# Mutating a minibinder against YedZ

The target is the sulfoxide reductase heme-binding subunit YedZ from Pseudonocardiaceae, or possibly one domain of it: MKHSYRVSVDNDRCRRFGICADEAAQLFRLTPRGGLNYQRAVPADALEAAQAAVRSCPTLAISLEERR

The starting design is a minibinder of 94 residues: MSAEELLKRLIKIIKRNKETVRKAKKLAENSPPSEKYVSEVYEYEFILDRLSEIVVSKIKKGRLKKAEKILEIKIEVNKELDELVKEIKKEIKQ

Predicted complex (target, then binder):
């Protein structure tokens, strides 16, 4: 049985610093218009990067959930 | 940039941040216009403190380029707080 992980971003907390994109470029990308696009599903090979993005967000805007 | 140089820069920036936060708190807390300003100043303080923790963490892990980038973000956030200070001063004059 495999666990799956998902990320979510609280748009009200996120200040668009882009630290998450630097930590987890596979999952997060700043857009040309100043927004943030992100992939909700976290592949196994991106989990460590997702965790680093969560820890490095200064506004605590990113959540990482385990789903079964 | 070396870890020692980054730490010295961080210390200088922390000193600058604390001065700006202290000034902003005084203006916001002694201005009857808005709980909004007090809330914003404390939020900036939280963000600035968190950014310092992240810089230290990156330095400890040998991620010096990432630490430097986070330090630049810290500088920009302090500039935002400087602008808030100016805004509060203008509102008090009215």
């Amino acid at each position: 049985m495999k666990h799956s992980y998902r990320v979510s971003v609280d748009n009200d907390r996120c200040r668009r610093f882009g630290i998450c994109a630097d930590e987890a470029a596979q999952l997060f990308r700043l857009t040309p218009r100043g927004g943030l696009n992100y992939q909700r599903a976290v592949p196994a090979d991106a989990l460590e990067a997702a965790q680093a993005a969560v820890r490095s967000c200064p506004t605590l805007a990113i959540s990482l959930e385990e789903r079964r | 940039m070396s870890a020692e140089e980054l730490l010295k820069r961080l210390i200088k920036i922390i000193k600058r941040n604390k001065e700006t936060v202290r000034k902003a708190k005084k203006l916001a807390e002694n201005s009857p216009p808005s709980e909004k300003y007090v809330s914003e100043v404390y939020e900036y303080e939280f963000i600035l403190d968190r950014l310092s923790e992240i810089v230290v963490s990156k330095i400890k892990k040998g991620r010096l380029k990432k630490a430097e980038k986070i330090l630049e973000i810290k500088i920009e956030v302090n500039k935002e707080l400087d602008e808030l200070v100016k805004e509060i001063k203008k509102e008090i004059k009215q």

The target site has a largely nonpolar middle formed by Phe17, Pro58, Thr59 and Leu60 in loops and Ile19 in a helix. Around it lie the acidic Asp22 and Glu23, the basic Arg13, Arg15 and Arg55, and the small Ser56 and Cys57. The binder's second helix runs along target residues 55 to 60, while its third faces Phe17, Ile19 and the acidic pair.

All structures and outcomes here come from computational prediction, and none has been tested by experiment. Each candidate is made from and compared with the reference, the best design so far. Mutations are always in the binder.

## Candidate 1: Val77 to Asp

Changing Val77 to Asp is predicted to impair binding severely. The valine, in the third helix, rests against target Phe17, and with aspartate the binder can no longer be placed reliably. A likely reason is that a carboxylate gives up water beside an aromatic ring and finds no partner in return.

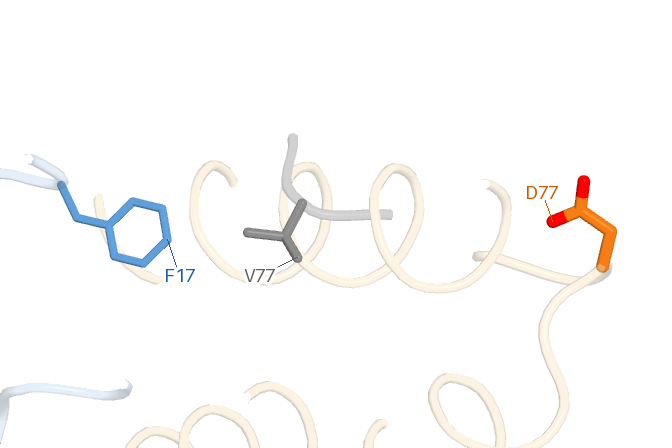
Val77 to Asp overlaid on the reference pose, with the old side chain in gray, the new one in orange and target Phe17 in blue. Each close-up shows one of several predicted models, with close polar atoms joined by dashes; the discussion ignores those that don't recur across predictions.

## Candidate 2: Ile14 to Arg

With Ile14 changed to Arg, the candidate ranks about level with the reference and is not kept. Position 14 is in the first helix, where neither side chain makes lasting contact with the target. That probably explains why so large a chemical change matters so little.

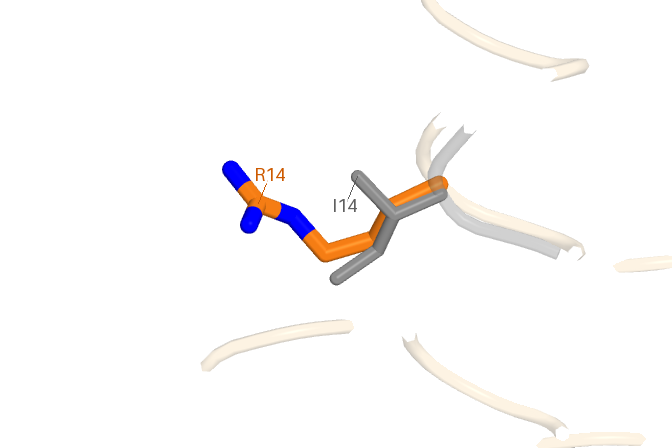
Ile14 to Arg, with no target residue near enough to show.

## Candidate 3: Lys58 to Glu

The mutation of Lys58 to Glu is computed to be strongly unfavorable. From the second helix, the lysine forms a salt bridge with target Glu23 and a hydrogen bond with target Ser56. Glutamate loses both and sets a negative charge beside Glu23, while binder Ile70 loses its contact with target Ile19. Turning attraction into repulsion appears to disturb the neighboring packing too.

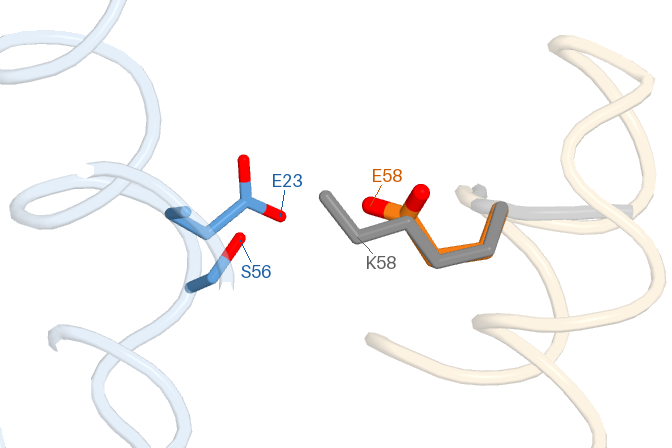
Lys58 to Glu beside target Glu23 and Ser56.

## Candidate 4: Arg50 to Glu, Ile54 to His, Ile70 to Gly

Combining Arg50 to Glu, Ile54 to His and Ile70 to Gly gives a candidate that ranks far lower. In the reference, Arg50 hydrogen-bonds to the backbone of target Arg55 and Cys57 and lies against Pro58. Binder Ile54 covers target Ser56 and Pro58, and Ile70 meets target Ile19.

The candidate has no dependable bound arrangement. Glutamate cannot donate arginine's hydrogen bonds, histidine is more polar than isoleucine, and glycine removes a side chain and tends to weaken helices. Any of these could contribute.

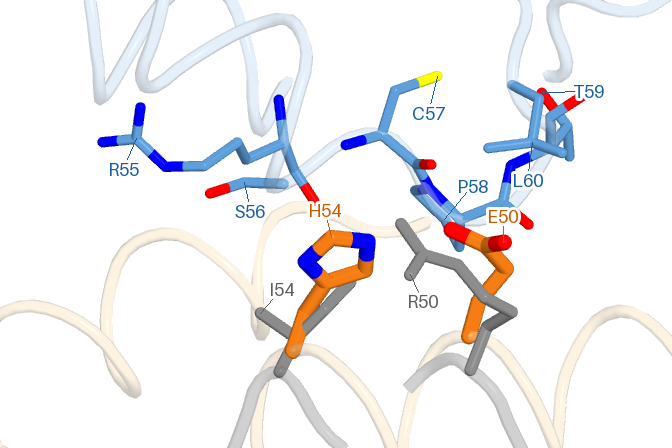
Arg50 to Glu and Ile54 to His overlaid on the reference pose, with target residues Arg55 through Leu60.

## Candidate 5: Arg50 to Asn, Ile54 to Leu, Lys61 to Glu

Together, Arg50 to Asn, Ile54 to Leu and Lys61 to Glu leave predicted binding about the same, and the reference stands. Asn50 still touches target Pro58 and hydrogen-bonds to its backbone, in place of the bonds to Arg55 and Cys57. Leu54 keeps the isoleucine's contacts. Glu61 removes a positive charge near target Arg55 but finds no steady partner.

Elsewhere, binder Arg63 gains a salt bridge with target Glu23, and binder Lys66 comes against target Asp22. The mutations may each be tolerated, or their effects may cancel.

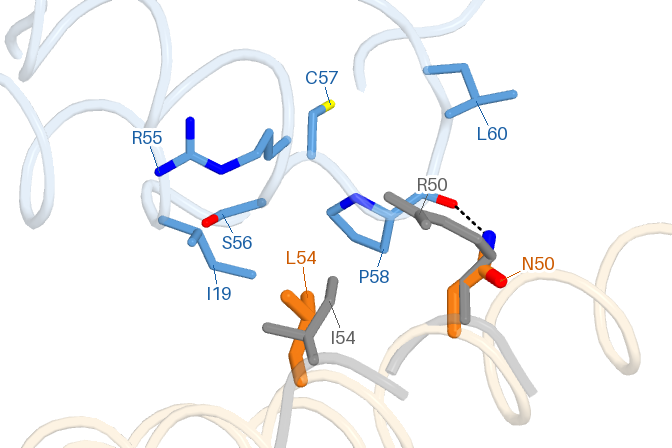
Arg50 to Asn and Ile54 to Leu near target Ile19, Arg55 through Pro58, and Leu60.

## Candidate 6: Lys69 to Ala

The candidate carrying Lys69 to Ala is predicted to bind worse. Lys69, in the third helix, lies along target Asp22 and forms a salt bridge with it. Alanine is short and uncharged and keeps neither interaction, which suggests that this pairing helps hold the acidic side of the site.

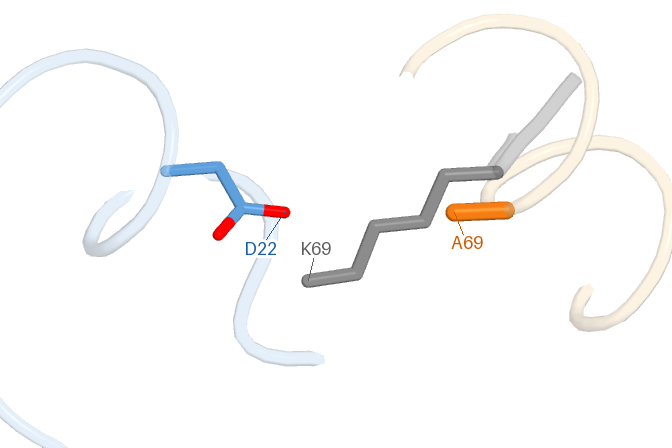
Lys69 to Ala beside target Asp22.

## Candidate 7: Val77 to Tyr

Mutating Val77 to Tyr is computed to be roughly neutral, so valine stays. Tyrosine preserves the contact with target Phe17 and also reaches target Arg15, touching it and forming a hydrogen bond. These additions bring no evident gain. Taken with the aspartate result, this suggests that position 77 needs nonpolar surface against Phe17, whether aliphatic or aromatic.

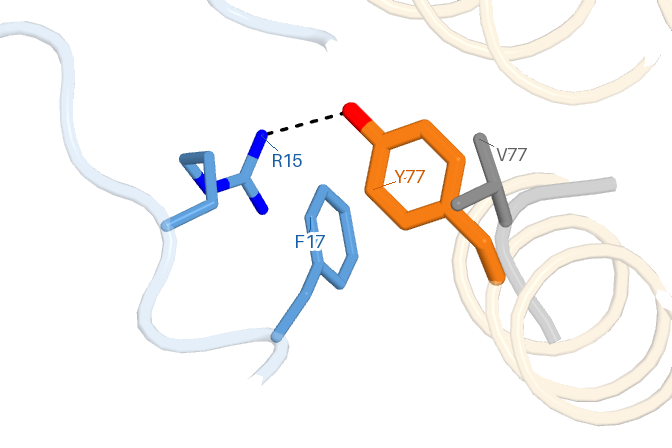
Val77 to Tyr with target Arg15 and Phe17.

## Candidate 8: Lys66 to Leu

Changing Lys66 to Leu is predicted to improve binding, and this candidate becomes the reference. The lysine, in the third helix, forms a salt bridge with target Glu23. Leucine instead rests against target Asp22, while Arg63, in the nearby binder loop, takes over the pairing with Glu23.

The binder thus seems to gain packing while keeping the acid paired. The Arg63 bridge also appears in candidate 5 without a net benefit, so it may not be the whole explanation.

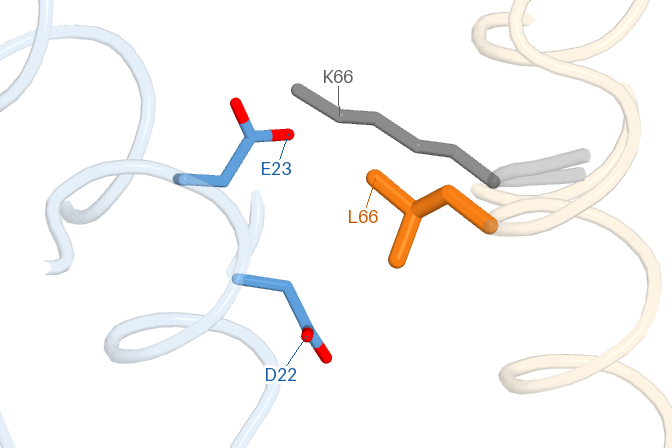
Lys66 to Leu beside target Asp22 and Glu23.

## Candidate 9: Asp82 to Glu

The mutation of Asp82 to Glu makes no appreciable difference to the ranking and is not carried forward. It lengthens a third-helix side chain without altering its charge, and neither version engages the target consistently.

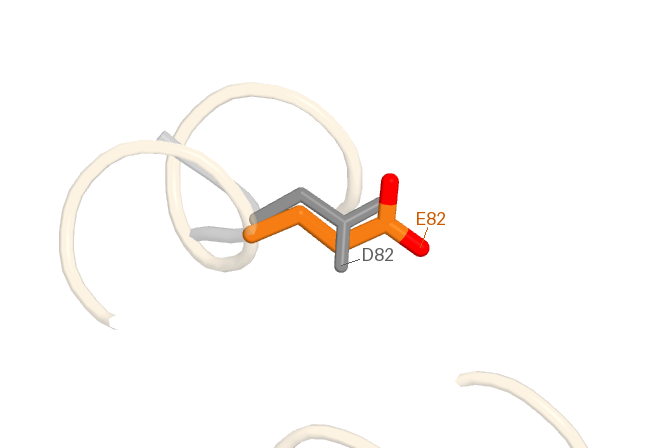
Asp82 to Glu, with no target residue close enough to draw.

## Candidate 10: Arg50 to Val

When Arg50 is changed to Val, the modelled interface deteriorates sharply. Valine still touches target Pro58, but its side chain cannot replace the hydrogen bonds to the backbone of target Arg55 and Cys57. The asparagine in candidate 5 does bond to the target backbone, so a suitably placed donor probably matters more here than positive charge.

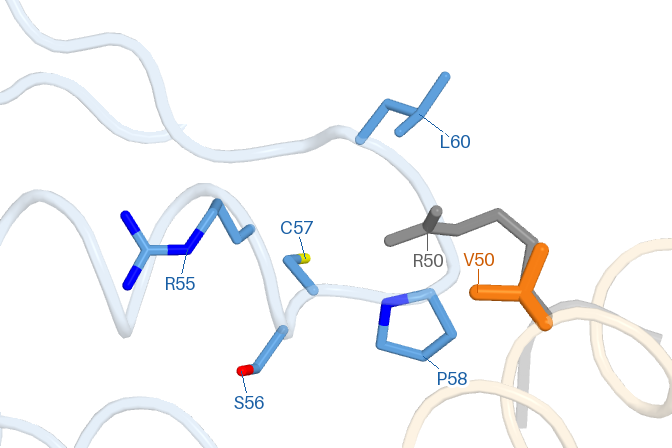
Arg50 to Val with target Arg55 through Pro58 and Leu60.

## Candidate 11: Arg50 to Tyr, Arg63 to Lys, Ile73 to Trp

The set of Arg50 to Tyr, Arg63 to Lys and Ile73 to Trp is computed to be highly unfavorable. It alters the residue that bonds to the target backbone, a partner of target Glu23, and the isoleucine that contacts target Phe17 and Ile19. No trustworthy complex emerges. Lysine preserves the charge at position 63, so crowding by the two aromatic rings is a plausible cause, though none of these mutations is tested alone.

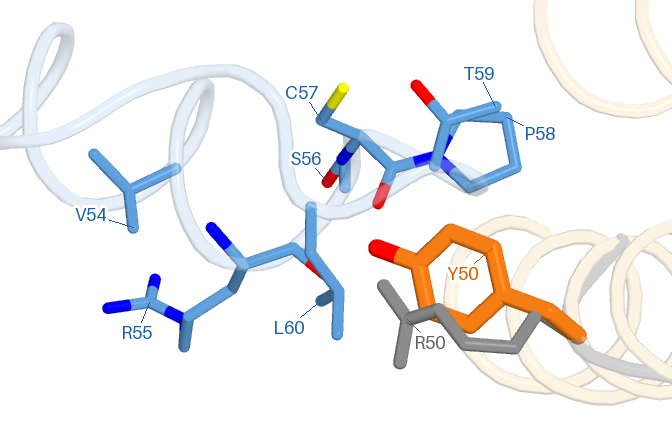
Arg50 to Tyr overlaid on the reference pose, with target residues Val54 through Leu60.

## Candidate 12: Ile47 to Thr, Arg50 to Asn, Glu83 to Arg

With Ile47 to Thr, Arg50 to Asn and Glu83 to Arg, the candidate is predicted to bind better. All three join Leu66 in the new reference. Thr47, branched like isoleucine, keeps the second helix in contact with target Phe17 and Thr59. Asn50 again trades arginine's hydrogen bonds for bonding to the backbone of target Pro58, which it also touches. Position 83 has no stable target contact before or after.

Binder Glu43 also gains a salt bridge with target Arg13. The smaller side chains may let the second helix settle differently, but the gain can only be credited to the combination.

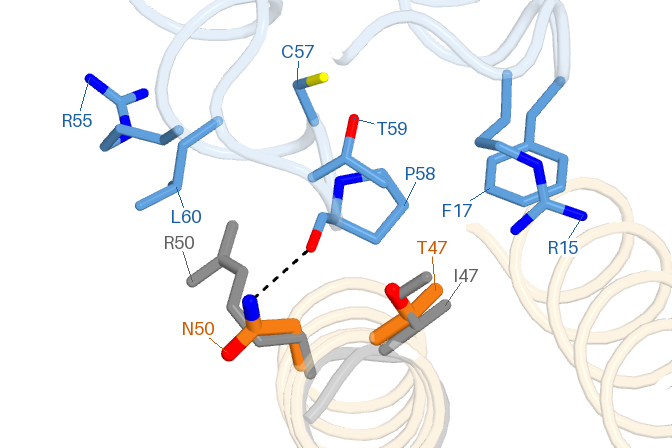
Arg50 to Asn and Ile47 to Thr among target residues including Phe17, Arg55, Cys57, Pro58 and Thr59.

## Candidate 13: Leu51 to Tyr, Lys61 to Asn, Arg63 to Asn

Introducing Leu51 to Tyr, Lys61 to Asn and Arg63 to Asn is predicted to impair binding greatly. In the reference, Leu51 sits against target Pro58, Lys61 lies near the like-charged target Arg55, and Arg63 pairs with target Glu23. The candidate's placement is too uncertain to assign new contacts. Tyrosine may be too bulky beside the proline, and removing the Arg63 charge may add to the cost.

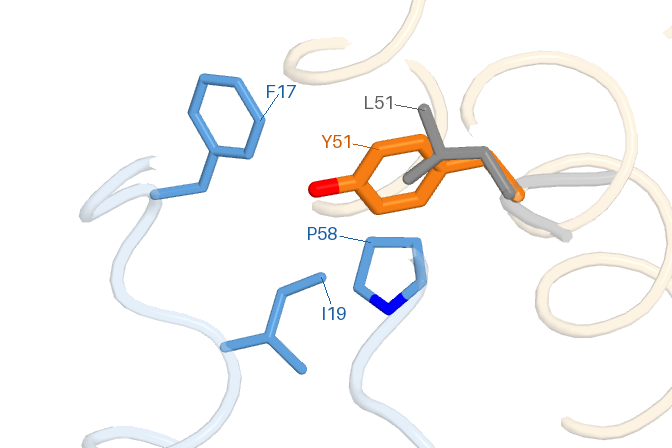
Leu51 to Tyr with target Phe17, Ile19 and Pro58.

## Candidate 14: Ile54 to Trp

On its own, Ile54 to Trp ranks far below the reference. Isoleucine fits against target Ser56 and Pro58, whereas the tryptophan design has no convincing bound position. Leucine keeps those contacts in candidate 5, so the space probably suits a medium aliphatic side chain and cannot accommodate an indole ring.

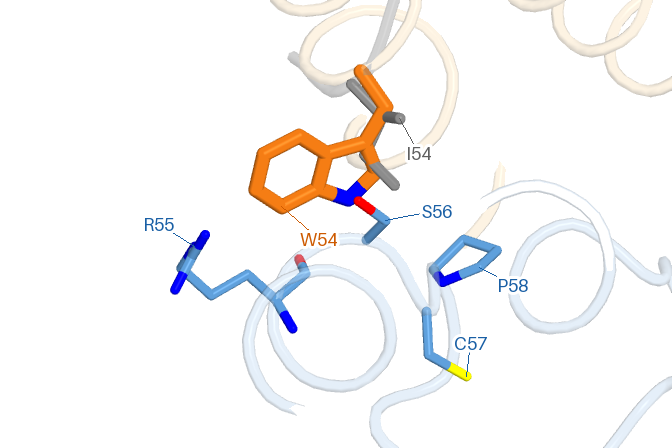
Ile54 to Trp with target Arg55 through Pro58.

## Candidate 15: Pro33 to Asp, Val38 to Glu, Glu72 to His

Predicted binding is essentially unchanged by Pro33 to Asp, Val38 to Glu and Glu72 to His, and none is retained. They lie in a loop, the second helix and the third helix, respectively. Neither the old nor the new residues hold a contact with the target, which fits the neutral outcome.

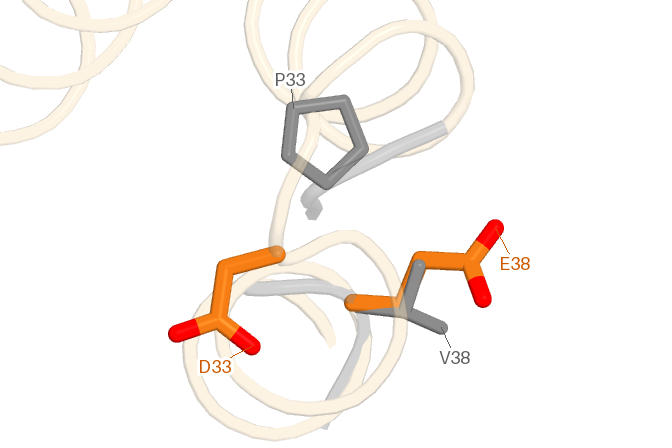
Pro33 to Asp and Val38 to Glu, with no target residue within drawing range.

## Candidate 16: Arg16 to Lys, Glu43 to Phe, Glu72 to His

A candidate with Arg16 to Lys, Glu43 to Phe and Glu72 to His ranks about the same as the reference, which stays in place. Positions 16 and 72 make no persistent target contact in either design. Position 43, in the second helix, gives up its salt bridge with target Arg13 and lays a ring against target Arg15 and Thr59. The new packing may offset the lost charge pair.

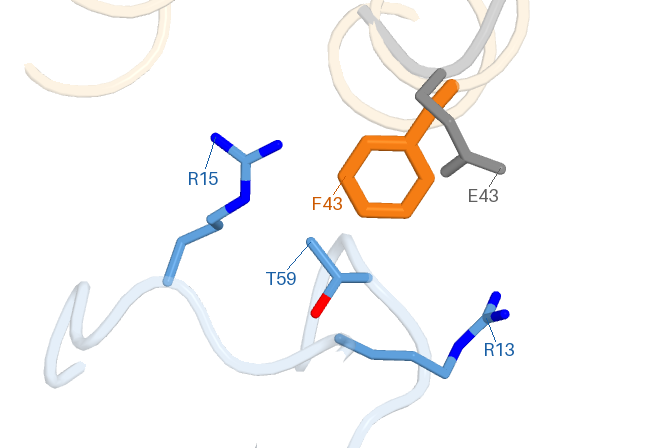
Glu43 to Phe with target Arg13, Arg15 and Thr59.

## Candidate 17: Tyr44 to Thr, Phe46 to Tyr, Ile70 to Met

After Tyr44 to Thr, Phe46 to Tyr and Ile70 to Met, the modelled interface deteriorates. Thr44 loses the tyrosine's glancing contact with target Arg15, while Tyr46 still meets target Leu60 and Met70 still meets target Ile19. The salt bridge from binder Glu43 to target Arg13 also disappears, here without the replacement packing that Phe43 offers. That loss or a subtly poorer fit could be responsible, but the contacts do not single out a mutation.

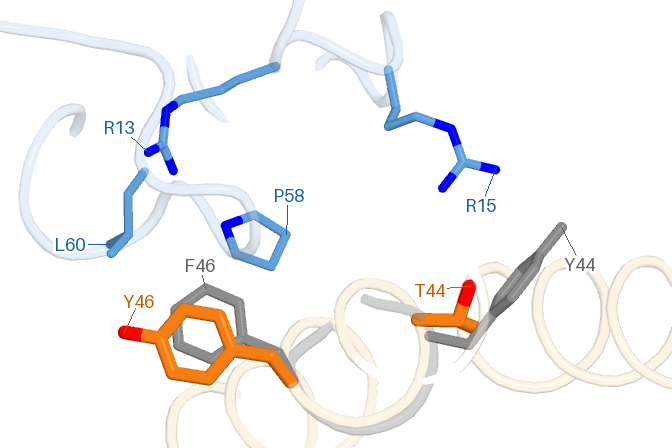
Phe46 to Tyr and Tyr44 to Thr with target Arg13, Arg15, Pro58 and Leu60.

## Candidate 18: Glu43 to Phe

Made alone, Glu43 to Phe is computed to be about neutral, and glutamate remains. As in candidate 16, contact with target Arg15 and Thr59 replaces the salt bridge with target Arg13. Isolating the mutation supports the view that these two ways of meeting the target are of similar value.

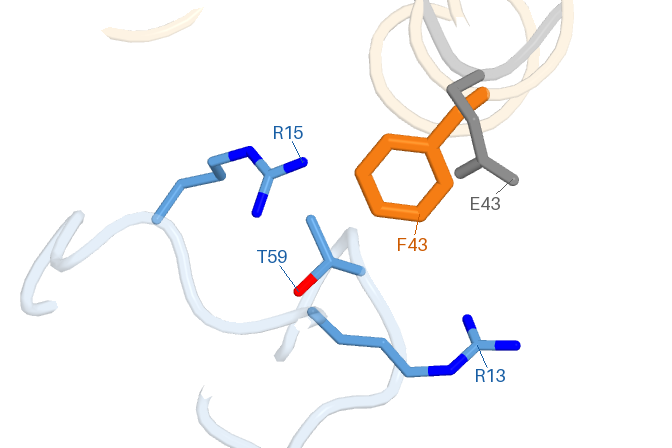
Glu43 to Phe as a single mutation, near target Arg13, Arg15 and Thr59.

## The final design and what the target asks of a binder

The best design is candidate 12, which carries Ile47 to Thr, Arg50 to Asn, Lys66 to Leu and Glu83 to Arg. It ranks far higher than the starting design, and its confidently predicted interface also includes a salt bridge from binder Glu80 to target Arg15.

Its sequence is: MSAEELLKRLIKIIKRNKETVRKAKKLAENSPPSEKYVSEVYEYEFTLDNLSEIVVSKIKKGRLKLAEKILEIKIEVNKELDRLVKEIKKEIKQ

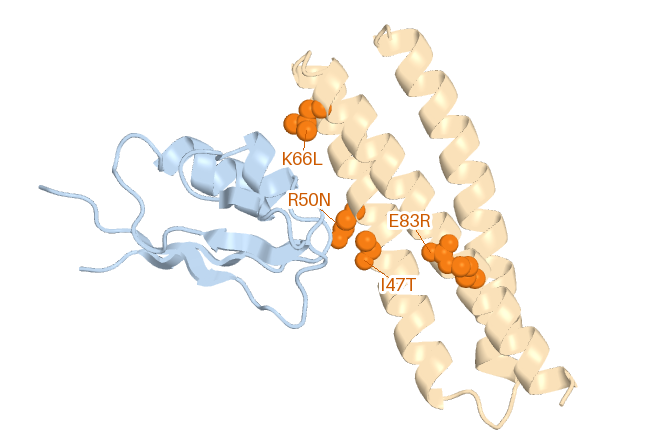
The final complex, with the target in pale blue, the binder in pale orange and the side chains that differ from the start as orange spheres.

The predictions favor a closely fitted, mostly nonpolar center. Binder Leu51 and Ile54 cover target Pro58, Phe46 meets target Leu60, and Thr47, Ile70, Ile73 and Val77 cover the patch around target Phe17 and Ile19. Position 50 does best with a side chain that donates a hydrogen bond to the target backbone, as asparagine and arginine do.

At the target's acidic Asp22 and Glu23, the favored arrangement has positive charges at binder positions 58 and 69, supported by Arg63, with leucine at 66. Near target Arg13 and Arg15 there is more freedom, since binder position 43 accepts glutamate or phenylalanine and position 77 accepts valine or tyrosine.

The predictions argue against an acid at 58 or 77, valine at 50, alanine at 69 and tryptophan at 54. Large aromatic residues at 50, 51 and 73 are also suspect, though that evidence comes only from combined mutations. Candidates that change only residues away from the interface leave predicted binding about where it was.